Researcher: The binder covers a mostly helical surface of a Brassica pectinesterase inhibitor domain-containing protein, where hydrophobic side chains lie among charged ones.

The target is: MIPDFEKVCIASLKENPKSQKARNLGDLTMVGANNAISNLTNVKRMVEKIIKERKYKNSLTKKLLEECLKLYSNSSKSLTSGLNYVKMGNFEKATYDFMDAVDGPAFCGLKFNGDNQQISPVKEENIFLITMFEIPKSFAMGASHDQ

The starting minibinder, 73 residues long, is: NVILLLKVIEILAYVRVYGENTEEGDEEIEEEVEEVIEEYLEEYSGEDAELEVKLARQILRGHLAFRRRRRRQ

How does it sit?

Modeller: The binder's first helix lies against target Phe5, Cys9, Ile135 and Phe139, and its third runs from target Arg23 and Leu25 to Met141 and Tyr96. All structures and binding effects here are inferred by computation, not observed. Each trial is compared with the baseline, the best design up to that point.

Researcher: What do L5M, E10K and L51A do together?

Modeller: They are predicted to diminish binding. Binder Met5 keeps target Phe139 and adds Leu28, but Lys10 lets go of target Phe5, and the short Ala51 no longer holds target Arg23. Those losses may outweigh the gain, though no replacement is isolated.

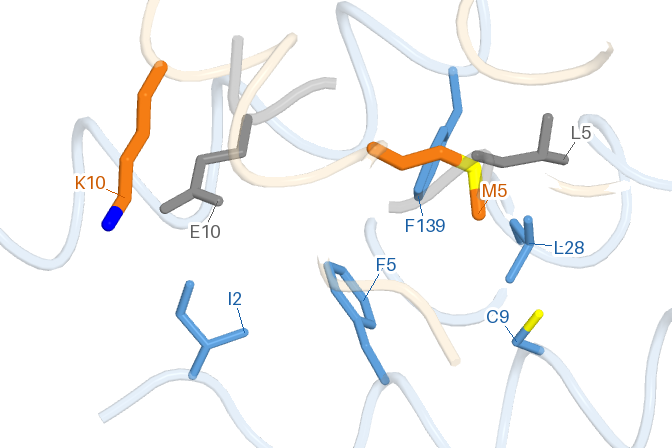
L5M and E10K near target Phe5, Leu28 and Phe139, with old side chains gray, new ones orange and target residues blue. Each close-up shows one of several predicted models, with close polar atoms joined by dashes; the discussion ignores those that don't recur across predictions.

Researcher: And V2L, L5I and I9V, near the binder's N-terminus?

Modeller: Predicted binding stays about level. Binder residues 2 and 5 still meet target Leu13 and Phe139, respectively. The smaller Val9 loses target Ile135 but keeps Phe5, Ser138 and Phe139, so these hydrophobic swaps preserve most of the packing. The baseline stands.

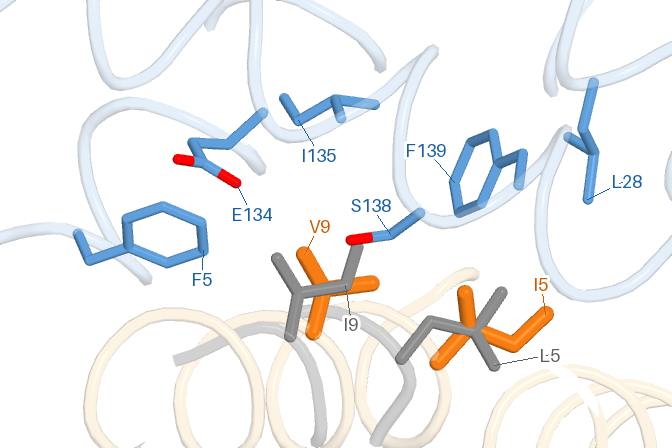
I9V and L5I beside target Phe5, Ile135, Ser138 and Phe139.

Researcher: What about L6I, in the first helix?

Modeller: It is predicted to leave binding essentially unchanged. Leucine rests against target Cys9, and isoleucine also reaches Glu6 and Ile10. Either aliphatic shape seems to fit, and Leu6 stays.

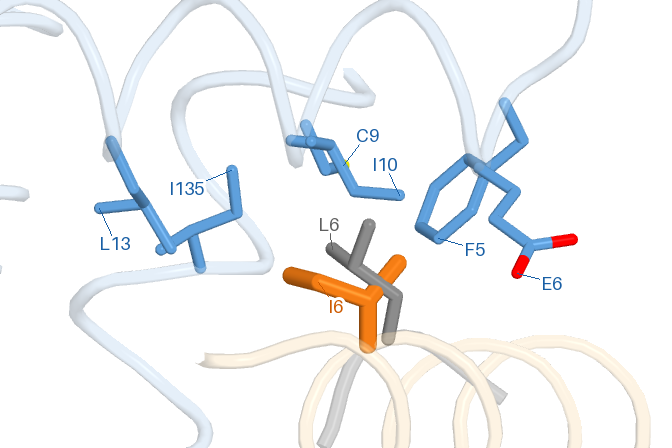
L6I with target Glu6, Cys9 and Ile10.

Researcher: Further along that helix, how does A13F fare?

Modeller: This replacement is predicted to boost binding. Alanine only grazes target Phe5, whereas the ring lies against target Ile2, Phe5, Ile130 and Glu134. It probably fills a largely hydrophobic space, which more than offsets binder Arg16 losing its salt bridge to target Glu134. Phe13 joins the baseline.

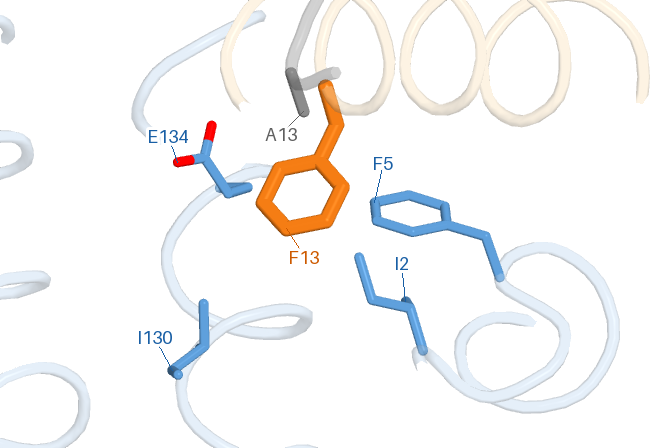
A13F among target Ile2, Phe5, Ile130 and Glu134.

Researcher: And G62N, in the third helix?

Modeller: It is predicted to diminish binding sharply. Glycine sits lightly against target Met141, Gly142 and His145. Asparagine hydrogen-bonds to the backbone of Gly142, but binder Ala65, Phe66 and Arg69 lose target His145, Tyr96 and Glu92, respectively. A side chain here probably props the helix away from the target.

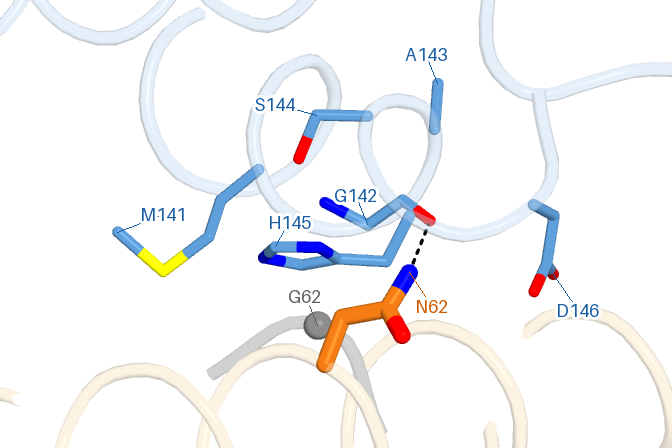
G62N beside target Met141, Gly142 and His145.

Researcher: What comes of N1S, E10A and R16E?

Modeller: A boost in binding is predicted. Binder Arg16 has a like charge nearby in target Lys137; Glu16 forms a salt bridge with it instead, though it is close to the acidic target Glu134. Ala10 keeps target Phe5, and Ser1, like asparagine, only brushes target Gln20. Binder Lys7 gains a salt bridge to target Glu6, while binder Gln58 loses target Gly142. The charge pairing may help, but credit belongs to the set, and all three carry forward.

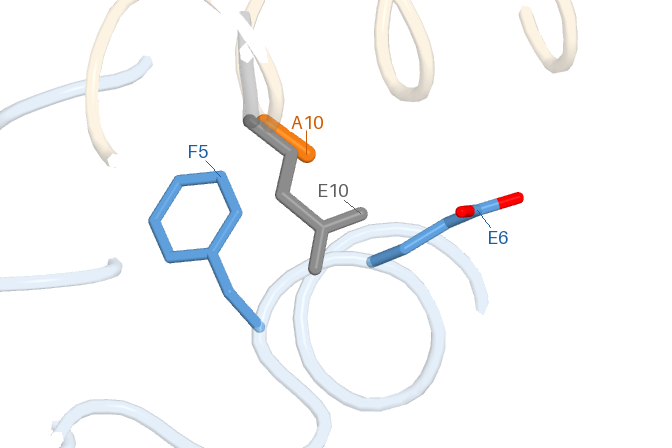
E10A next to target Phe5 and Glu6.

Researcher: How about L6R, E16D and G62M?

Modeller: Together they are predicted to diminish binding severely. No reliable bound arrangement emerges, so the new contacts are unknown. Arginine may suit poorly the hydrophobic site that binder Leu6 now occupies among target Cys9, Ile10, Leu13 and Ile135. Methionine could crowd Gly62's spot, and the shorter Asp16 might miss target Lys137.

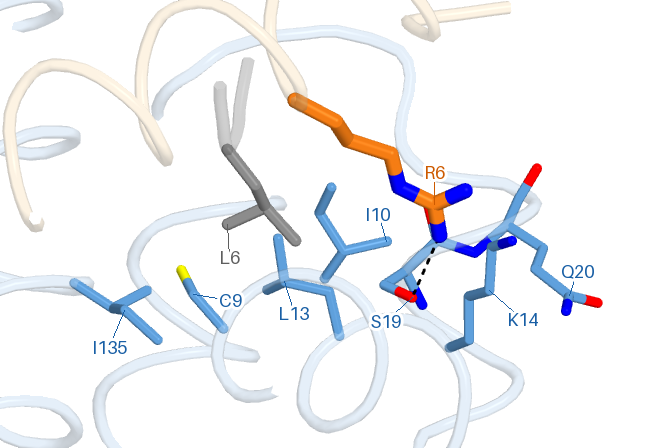
L6R with target Cys9, Ile10, Leu13 and Ile135.

Researcher: What does I59K do alone?

Modeller: It too is predicted to diminish binding greatly, and the binder cannot be placed with confidence. Its Ile59 nestles against target Leu25 and Phe139, and burying a charge between those nonpolar side chains is probably costly.

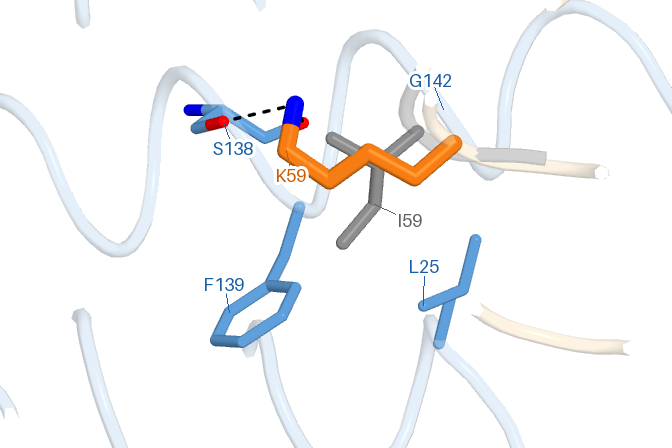
I59K near target Leu25 and Phe139.

Researcher: And V2I, L55M and A65V?

Modeller: Little change in binding is predicted. Binder Ile2 meets target Leu13 and Leu28, Met55 adds target Leu28 to Asn24 and Leu25, and Val65 keeps target His145. Binder Lys7 loses its salt bridge, perhaps cancelling any gain. None is kept.

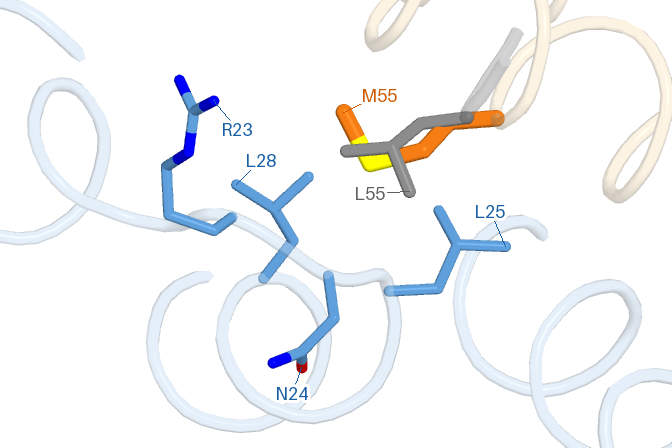
L55M beside target Asn24, Leu25 and Leu28.

Researcher: What about F66Y, late in the third helix?

Modeller: Binding is predicted to hold steady. Both rings lie against target Thr95, Tyr96, Met99 and Met141. The hydroxyl adds hydrogen bonds to target Glu92 and Ser144, which may only repay the cost of shedding water. Phe66 remains.

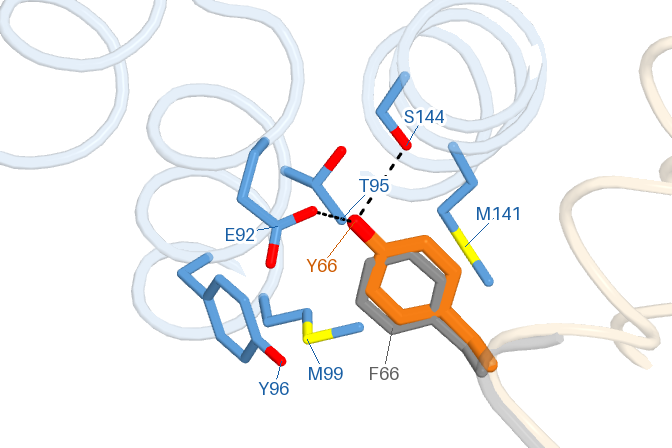
F66Y among target Glu92, Tyr96, Met99, Met141 and Ser144.

Researcher: How do L6Q, D48Y and R61E fare?

Modeller: The trio is predicted to diminish binding. Binder Gln6 hydrogen-bonds to the backbone of target Cys9 and Ile10 but loses Ile135. Tyr48 gives up aspartate's salt bridge to target Arg23, and binder Lys7 loses target Glu6. Glu61 still touches target His145. Lost charge pairs and a polar group at a hydrophobic site could each contribute.

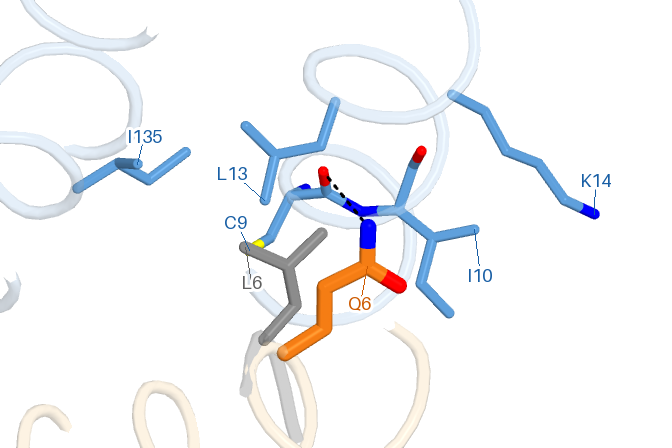
L6Q with target Cys9, Ile10, Leu13 and Ile135.

Researcher: And H63T, in the third helix?

Modeller: Its predicted effect on binding is negligible. Threonine keeps target Met141 but drops histidine's hydrogen bond to target Ser138, while binder Gln58 regains target Gly142. The Ser138 bond looks dispensable, and the baseline is unchanged.

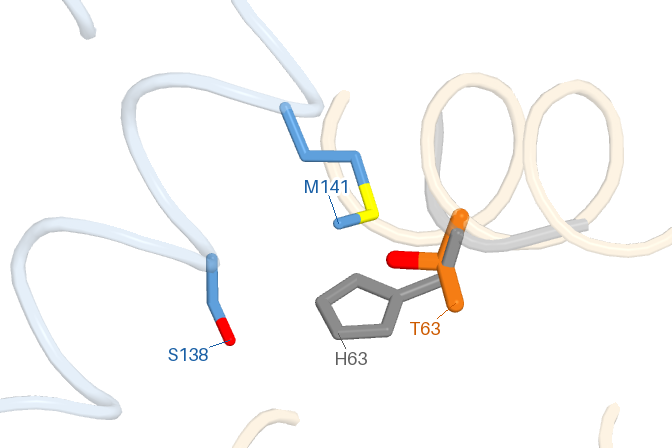
H63T beside target Ser138 and Met141.

Researcher: What happens with L5P, I11L and H63F?

Modeller: They are predicted to boost binding, and all three enter the baseline. Their own contacts do not explain it: binder Pro5 only skims target Phe139, residue 11 has no lasting partner before or after, and Phe63 loses target Ser138 and hardly meets Met141. Elsewhere, binder Val2, Lys7 and Ile9 gain target Ser19, Ile10 and Ile135, respectively, though Ile9 loses Phe5. The first helix may settle differently.

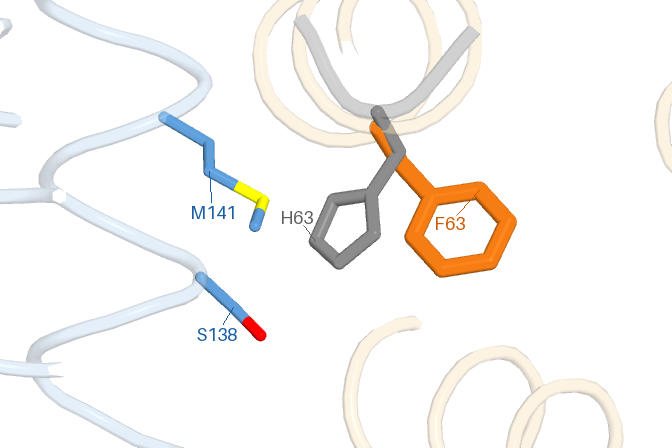
H63F near target Ser138 and Met141.

Researcher: And L51E, Q58M and F63Y?

Modeller: Predicted binding diminishes steeply. Binder Glu51 largely loses leucine's contact with target Arg23, despite the opposite charge. Met58 keeps target Leu25 and Asp146 but cannot make glutamine's hydrogen bond to Asp146. Tyr63 stays marginal to target Met141, and the three contacts just gained along the binder's N-terminal stretch disappear. No single cause can be separated out.

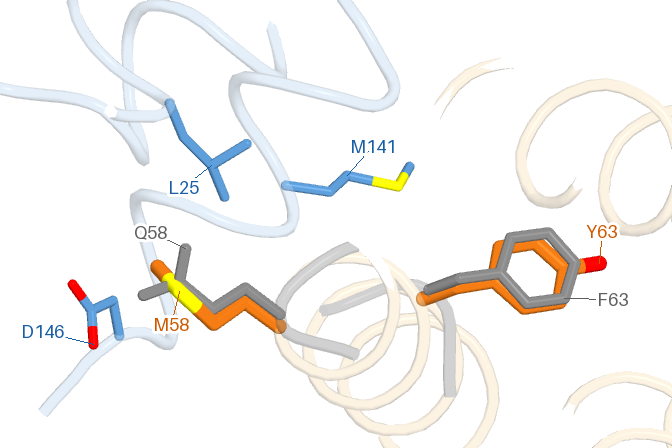
Q58M and F63Y with target Leu25, Met141 and Asp146.

Researcher: What about V17R, in the first helix?

Modeller: It is predicted to make little difference to binding. Valine touches target Ile2, while arginine merely grazes target Phe5, suggesting a tolerant edge position. Val17 stays.

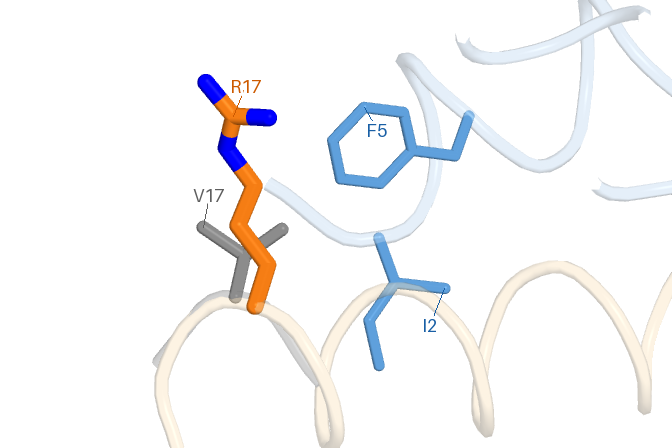
V17R near target Ile2 and Phe5.

Researcher: And Q58K, F63Y and F66R?

Modeller: This set is predicted to diminish binding markedly. Binder Lys58 forms a salt bridge with target Asp146 and Tyr63 meets target Met141, but Arg66 loses target Thr95 and Tyr96, keeping Met99 and Met141. Binder Ile9 also loses target Ile135, and Glu16 its salt bridge. Removing the ring at 66 is a plausible cause, though Tyr63 appears in both this set and the earlier unfavorable one.

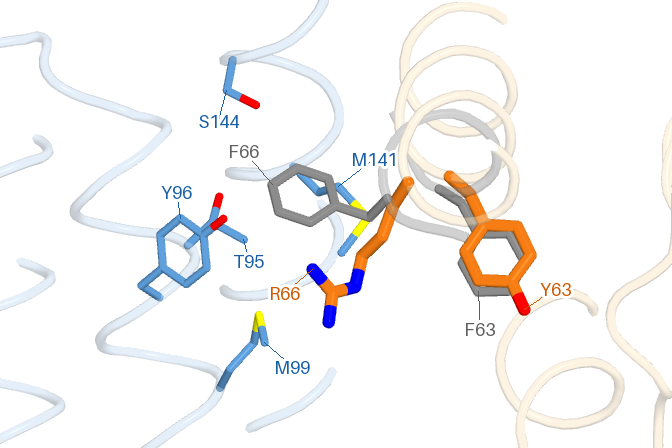
F66R and F63Y among target Thr95, Tyr96, Met99 and Met141.

Researcher: Which design is best overall?

Modeller: The one carrying N1S, L5P, E10A, I11L, A13F, R16E and H63F. It has a confidently modelled interface and is predicted to bind far better than the start.

Its sequence is: SVILPLKVIALLFYVEVYGENTEEGDEEIEEEVEEVIEEYLEEYSGEDAELEVKLARQILRGFLAFRRRRRRQ

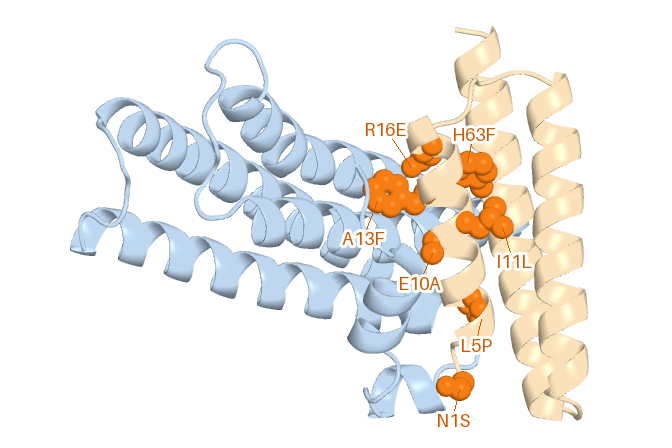
The final complex, with the target pale blue, the binder pale orange and side chains differing from the start as orange spheres.

Researcher: So what does this target want from a binder?

Modeller: The predictions favor hydrophobic anchors on both contacting helices. In the first, that means aliphatic side chains at binder positions 6 and 9, around target Ile135, and phenylalanine at 13 against target Phe5 and Ile130. In the third, they favor isoleucine at 59 against target Leu25 and Phe139, glycine at 62, and an aromatic ring at 66 by target Tyr96 and Met141.

Less certainly, they favor binder Leu51 against target Arg23, and polar partners around the anchors: binder Lys7, Glu16, Gln58 and Arg69 for target Glu6, Lys137, Asp146 and Glu92, respectively. They argue against a positive charge at 59, probably also at 6 and 66, and against bulk at 62. An extra hydrogen bond offers no predicted guarantee of a gain, especially when packing is lost with it.